The binder covers a largely helical surface on a viral restriction endonuclease, where exposed phenylalanines and leucines lie between an acidic stretch of helix and a set of proline-containing loops. It is a 70-residue minibinder that lays two helices across this surface.

The target sequence, which may be just one domain of the enzyme: MKTCSRCKLGKPSEDFAKRSKNKDGLDYYCKECNRQTAKAWREDNKDKANAASNKSRSKLHWSVKLFRGSRSSADNRGLEHSITVEDILSLWAAQEGKCYWLGVPLSEDELPDRHPLKPSIDRLDNSKGYIKDNVVITSTFANLGRSNTTVEDFREFLIILGQQEKIYGNSSTNSSTSTK

The starting binder: SKEEKKAKKLKLLARAKKFLKNQSNYLERMEEYSDDDDDDEKEIIEKLRKILKKMQKRAKKAEKKFEKER

This is the structural model for those sequences.
Amino acid sequence: MKTCSRCKLGKPSEDFAKRSKNKDGLDYYCKECNRQTAKAWREDNKDKANAASNKSRSKLHWSVKLFRGSRSSADNRGLEHSITVEDILSLWAAQEGKCYWLGVPLSEDELPDRHPLKPSIDRLDNSKGYIKDNVVITSTFANLGRSNTTVEDFREFLIILGQQEKIYGNSSTNSSTSTK
Amino acid sequence: SKEEKKAKKLKLLARAKKFLKNQSNYLERMEEYSDDDDDDEKEIIEKLRKILKKMQKRAKKAEKKFEKER
């Protein structure tokens, strides 16, 4: 039994999400309180989001948001940035609107920060900038999970987990037709 | 070397297990915030959960394989 810090009711531990940062590994708030908070947030932002969504979508397409985020990140980190909105749209089309790492469909709609299906730009080589051959579109879920892992290590552990489509796993095929 | 390759695989397996734990906790928290009325969102999040379960099974298989090779 654990007492929820919001509703103050004693509840079974299964009513609390796991949170490894906490002493007991459980969230301070029960799942029901978290659902009510999220529902209230959605209702408070529904009318605002609908009106802002119409303006934002007519002004800031999701690809422009990704572009701006990548430029801001590059500026903050001192990285090269040469990708364009057109490059991002081409990646989206080539990836069929799916996460590069996990292959799940991504949302073009405005989503809260850290929503797992929110699109994100990921750099394949973290020592390079946002350049055409070094970027892919991912889910926020995969991007946060990869963190600072090198692309080689991340591909290899995805291969162990059986998730990565053929970007890396069939490299054993060798063409000996190369010339000097 | 074979020993370096094996050590790298064990290290990657440990990181994969940590990734799976972290991502399972992430989805559990986000399920609490999801819109119950958005059936498309719920379906895609369930696909993510199924992907994690599949990965967990394969991590267990890889762990057993590495233990047999010791």
């Amino acid at each position: 039994m654990k007492t929820c810090s919001r509703c103050k009711l004693g509840k079974p531990s299964e009513d609390f999400a796991k949170r490894s940062k906490n002493k007991d590994g459980l969230d301070y708030y029960c799942k029901e309180c978290n659902r009510q908070t999220a529902k209230a947030w959605r209702e408070d932002n529904k009318d605002k989001a609908n009106a802002a969504s119409n303006k934002s979508r007519s002004k800031l397409h999701w690809s422009v948001k990704l572009f701006r985020g990548s430029r801001s990140s590059a500026d903050n980190r001192g990285l090269e940035h040469s990708i364009t909105v057109e490059d991002i749209l081409s990646l989206w089309a080539a990836q069929e609107g799916k996460c590069y790492w996990l292959g799940v469909p991504l949302s073009e709609d405005e989503l809260p920060d850290r929503h797992p299906l929110k699109p994100s730009i990921d750099r394949l080589d973290n020592s390079k900038g946002y350049i055409k051959d070094n970027v892919v579109i991912t889910s926020t879920f995969a991007n946060l999970g990869r963190s600072n892992t090198t692309v080689e290590d991340f591909r290899e552990f995805l291969i162990i987990l059986g998730q990565q489509e053929k970007i890396y796993g069939n490299s054993s095929t060798n063409s000996s037709t190369s010339t000097k | 070397s074979k020993e370096e390759k094996k050590a790298k695989k064990l290290k990657l397996l440990a990181r994969a297990k940590k990734f799976l734990k972290n991502q399972s906790n992430y989805l559990e928290r986000m399920e609490e915030y999801s819109d119950d009325d958005d059936d498309d969102e719920k379906e895609i999040i369930e696909k993510l959960r199924k992907i994690l379960k599949k990965m967990q099974k394969r991590a267990k298989k890889a762990e057993k394989k590495f233990e047999k090779e010791r």

All structures and effects here come from computational prediction, and real binding may differ. Each mutant is built on and compared with the best design so far, which I call the template.

The first substitution is Tyr33 to Phe, at the end of the binder's first helix, where the tyrosine's backbone hydrogen-bonds to target Arg42. Predicted affinity is about the same, so the template stays. The hydroxyl may be dispensable, as a backbone contact would suggest, but the mutant's placement is too uncertain to confirm that.

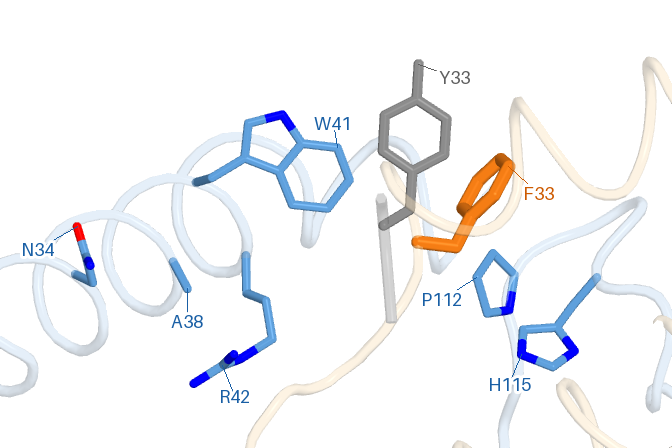
Binder Tyr33 (gray) to Phe (orange), with target residues in blue, including Trp41, Arg42 and His115. In every panel, a dashed line is a polar contact in that particular model; only those that persist from model to model count as bonds in the text.

Asn22 to Arg changes a first-helix residue that has no consistent contact with the target. Predicted binding is stronger, and this mutant becomes the template. The arginine hydrogen-bonds to the backbone of target Gly145, probably because it spans a gap that asparagine cannot. Other shifts may contribute: binder Arg15 now touches target Phe157, and binder Glu32 leaves the like-charged target Asp27.

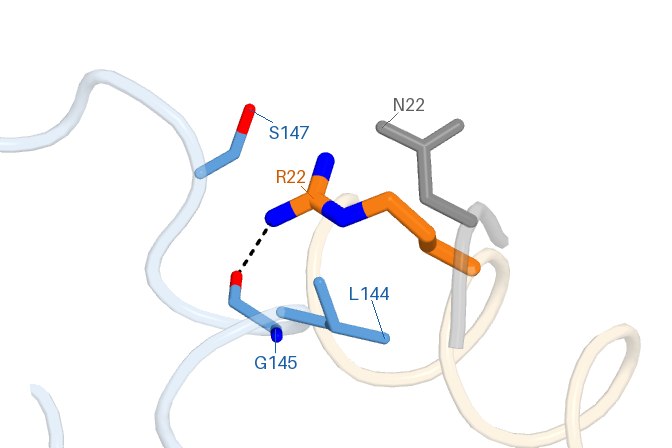
Binder Asn22 to Arg, with target Leu144, Gly145 and Ser147.

In the second helix, Leu48 to Lys replaces a side chain nestled against target Val104, Pro116, Leu117 and Phe141. The result is a large predicted loss, and leucine stays. No reliable bound arrangement emerges, plausibly because a charged amine gives up its water in this greasy patch and finds no partner.

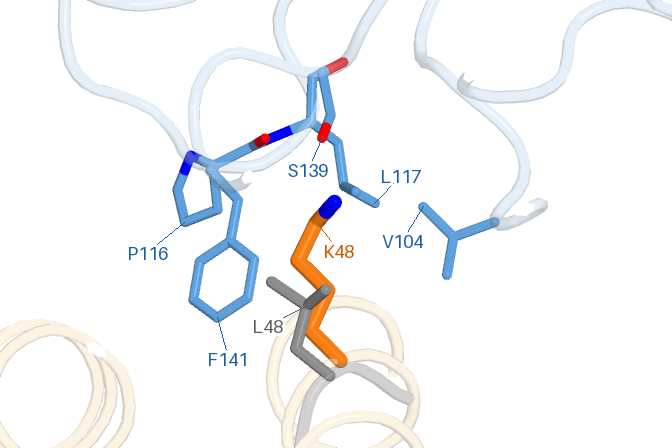
Binder Leu48 to Lys, overlaid on the earlier design's pose, with target Val104, Pro116, Leu117 and Phe141.

Leu12 to Tyr alters a first-helix residue that rests against target Asp153, Glu156, Phe157 and Ile160. Predicted affinity is far lower, so the substitution is dropped. The mutant cannot be placed with confidence, but a likely explanation is that the long, rigid ring does not fit where leucine lies against the target helix.

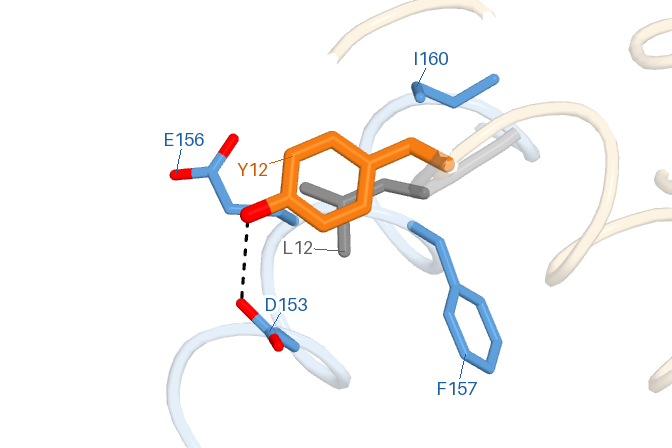
Binder Leu12 to Tyr, with target Asp153, Glu156, Phe157 and Ile160.

One helical turn away, Lys8 to Arg changes the binder's salt-bridge partner for target Glu156. Predicted affinity increases, and Arg8 is carried forward. It pairs with target Asp153 as well as Glu156, and the benefit probably comes from its broad guanidinium group reaching acids on neighboring turns of the target helix.

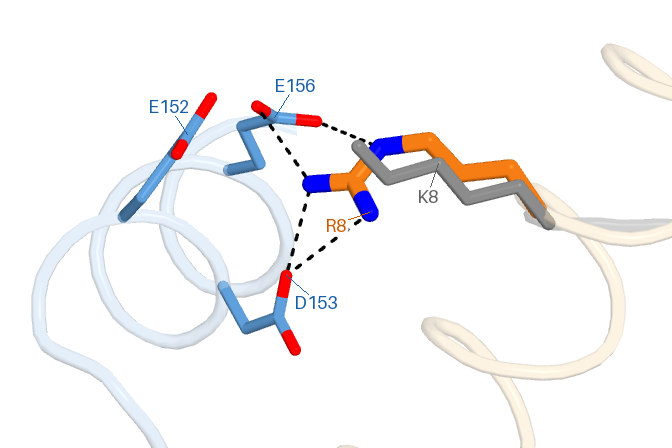
Binder Lys8 to Arg, with the old binder laid onto the new pose beside target Glu152, Asp153 and Glu156.

Gln23 to Lys falls in the first helix, where the glutamine hydrogen-bonds to the backbone of target Phe141 and lies against that residue and Gly145. This mutant comes out far behind in the prediction and is set aside. Its binding geometry is unresolved; presumably lysine cannot reproduce the neutral amide's fit and brings charge into a sheltered spot.

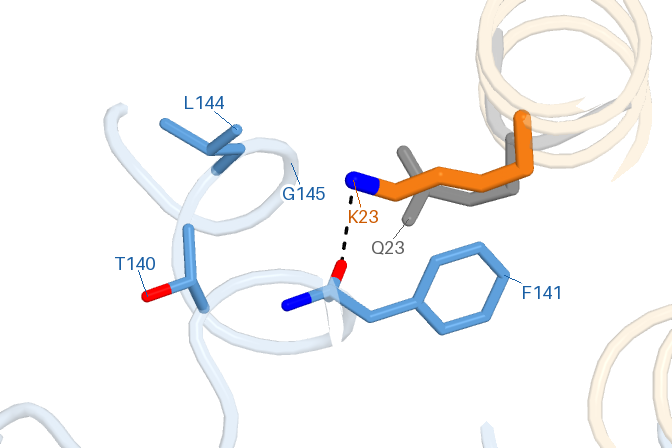
Binder Gln23 to Lys, with target Thr140, Phe141, Leu144 and Gly145.

Leu48 to Met swaps the binder leucine that, in the current template, touches target Val104 and Phe141. Predicted binding is much weaker, and the template stands. Methionine keeps target Phe141 and reaches Pro116 but loses Val104, while binder Leu12 slips off target Phe157 and Ile160. Together with the lysine result, this suggests that the site depends on leucine's branched shape as well as its hydrophobicity.

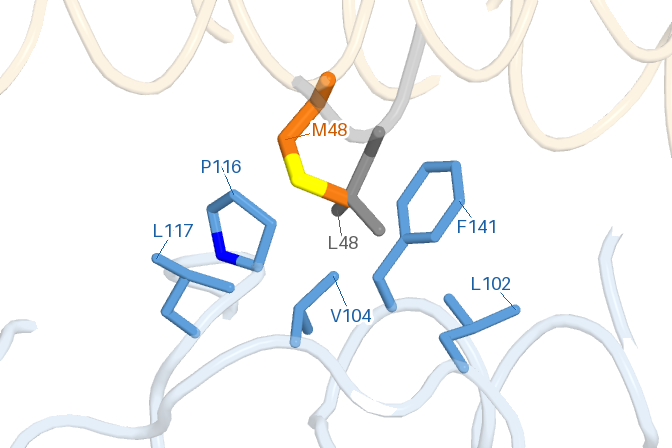
Binder Leu48 to Met, with target Val104, Pro116, Leu117 and Phe141.

Leu12 to Ala shortens the binder side chain that meets target Asp153, Glu156, Phe157 and Ile160. Predicted affinity decreases sharply, so leucine is retained. Alanine still touches target Glu156 and Phe157 but misses Asp153 and Ile160, and binder Arg8 loses its salt bridge to Asp153. Since tyrosine also fares badly, the position seems to call for a medium-sized aliphatic group.

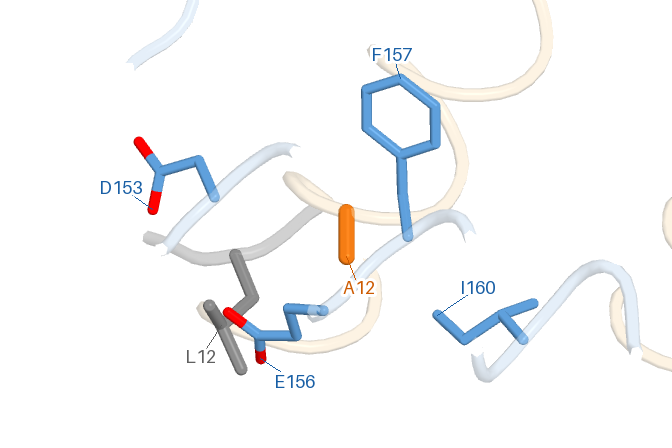
Binder Leu12 to Ala, with target Asp153, Glu156, Phe157 and Ile160.

Gln23 to Trp puts an aromatic ring in place of the binder amide that sits against target Phe141 and Gly145 and bonds to the Phe141 backbone. The predicted loss is large, and glutamine remains. There is no trustworthy structure to read contacts from. Both lysine and tryptophan may be unable to make that hydrogen bond within the space glutamine occupies.

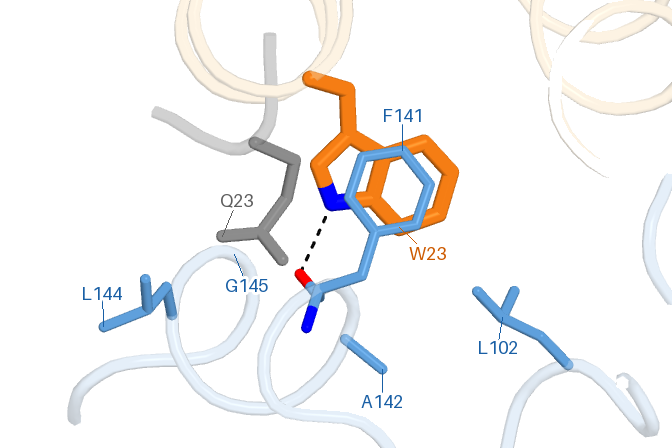
Binder Gln23 to Trp, with target Phe141, Ala142, Leu144 and Gly145.

Near the end of the first helix, Glu32 to Ile replaces an acid that has no lasting target contact in this template. Predicted binding is essentially unchanged, and the substitution is not kept. Isoleucine does touch target Lys31 and Asn34, but brushing polar side chains at the edge of an interface probably buries little useful surface.

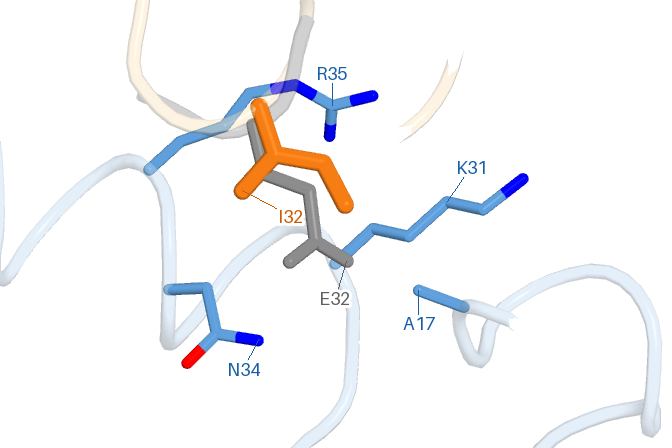
Binder Glu32 to Ile, with the old binder laid onto the new pose beside target Ala17, Lys31, Asn34 and Arg35.

Ala16 to Tyr enlarges a first-helix residue that faces target Phe157 and Leu161. Predicted affinity is much lower, leaving the template as it is. The mutant finds no well-defined position on the target. Alanine's methyl group likely lets the helices approach closely, whereas a tyrosine would hold them apart.

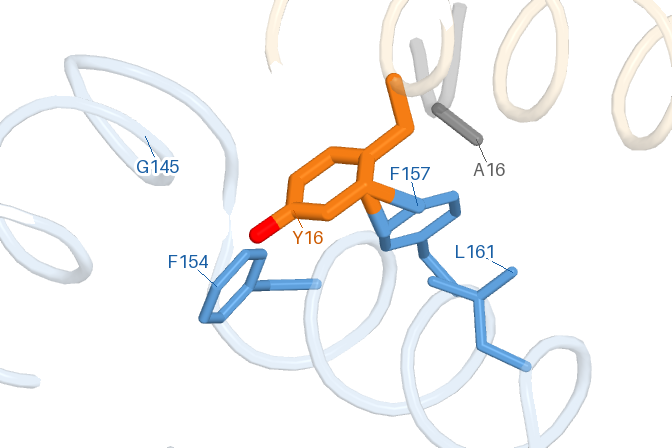
Binder Ala16 to Tyr, with target Gly145, Phe154, Phe157 and Leu161.

Met30 to Ile changes the first-helix residue lying against target Pro116. This mutant comes out ahead in the prediction and becomes the template. Isoleucine touches the same proline, so the local contacts do not explain the gain, though a less flexible side chain may cost less to fix in place. Elsewhere, binder Glu31 gains a salt bridge to target Arg35, while binder Glu32 moves back near the like-charged target Asp27.

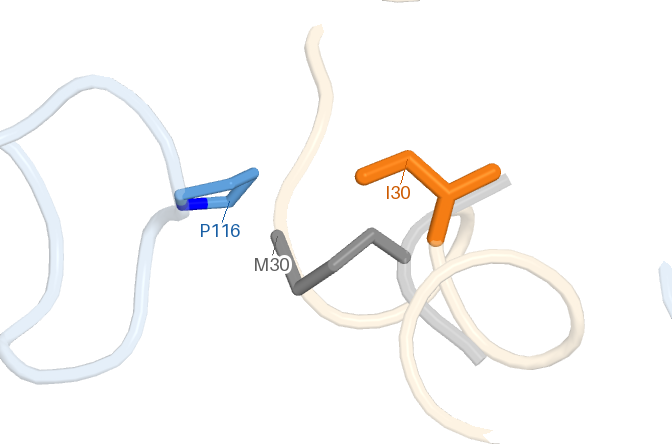
Binder Met30 to Ile, with the old binder laid onto the new pose beside target Pro116.

Leu48 to Met then recurs on the Ile30 template, where the leucine still contacts target Val104 and Phe141. Predicted binding is again far weaker, and leucine is kept. This time the complex is too uncertain to assign contacts, but the repeat supports the idea that shape matters at this position.

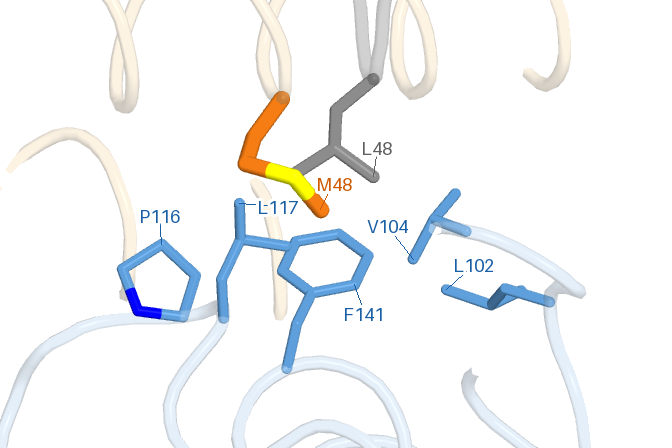
Binder Leu48 to Met, with target Leu102, Val104, Pro116, Leu117 and Phe141.

The next mutant combines Lys9 to Met, Lys11 to His and Arg58 to Lys. Neither first-helix lysine has a regular target partner, while Arg58, in the second helix, leans on target Leu161 and Gly162. Together they give a predicted gain, and all three enter the template. Binder Met9 reaches target Ile160, His11 hydrogen-bonds to target Asp153, and Lys58 keeps the arginine's contacts, although binder Arg15 loses its salt bridge to Asp153. Wider hydrophobic coverage and the new hydrogen bond are plausible causes, but no substitution is tested alone, so none can take the credit.

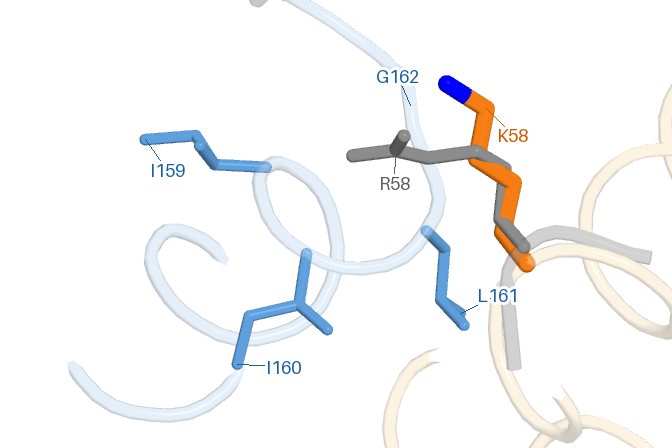
Binder Arg58 to Lys, with target Ile159, Ile160, Leu161 and Gly162.

Early in the second helix, Glu41 to Ala trims a side chain that touches and hydrogen-bonds to target His115. Predicted affinity decreases, so glutamate stays. Alanine makes no persistent contact, and binder Tyr33 also loses touch with target Arg114 and His115. The glutamate probably helps tether this end of the binder to the target loop.

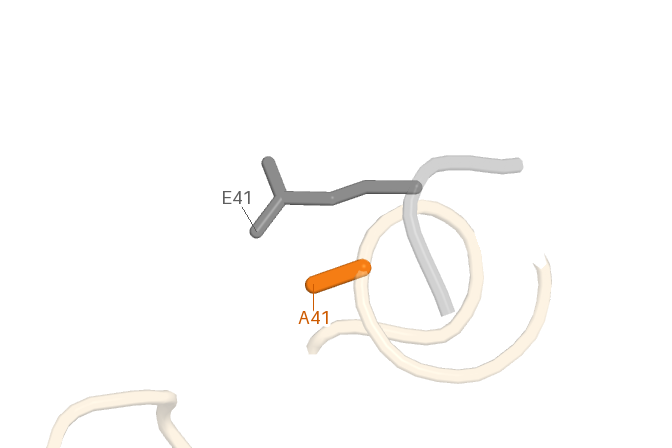
Binder Glu41 to Ala, with the old binder laid onto the new pose and no target residue near enough to draw.

The best design therefore carries Lys8 to Arg, Lys9 to Met, Lys11 to His, Asn22 to Arg, Met30 to Ile and Arg58 to Lys. Its predicted binding is far stronger than the starting binder's, and its interface is modelled with confidence.

Its sequence: SKEEKKARMLHLLARAKKFLKRQSNYLERIEEYSDDDDDDEKEIIEKLRKILKKMQKKAKKAEKKFEKER

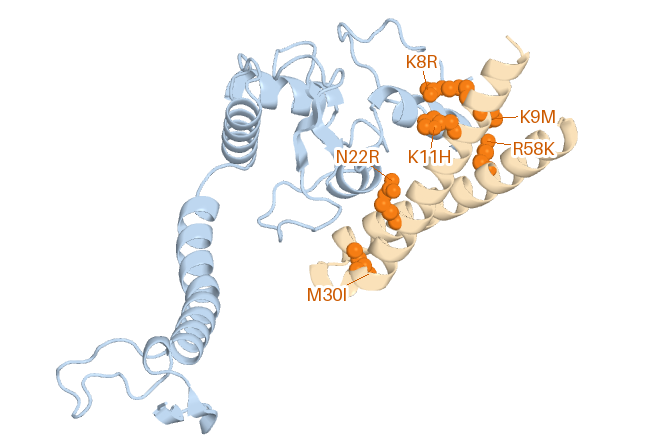
The whole final complex, with the target pale blue, the binder pale orange and side chains that differ from the start as orange spheres.

For this target, the predictions favor a closely fitted hydrophobic core. On the binder's first helix, that means a medium-sized Leu12 and a small Ala16 against the target helix bearing Phe157, Ile160 and Leu161, plus a branched Ile30 at target Pro116. On the second, it means Leu48 against target Val104 and Phe141. The binder's aromatic Phe19 and Tyr26 also sit in the modelled interface, though no mutant tests them.

Among polar residues, the predictions favor side chains that reach a specific partner: binder Arg8 for target Asp153 and Glu156, Arg22 for the target's Gly145 backbone, Gln23 for its Phe141 backbone, and Glu41 for its His115. Binder Met9, His11 and Lys58 are supported only as a set. The changes to avoid in the binder, by the same predictions, are bulky rings at positions 12, 16 and 23, lysine at 23 or 48, alanine at 12 or 41, and even the seemingly mild methionine at 48.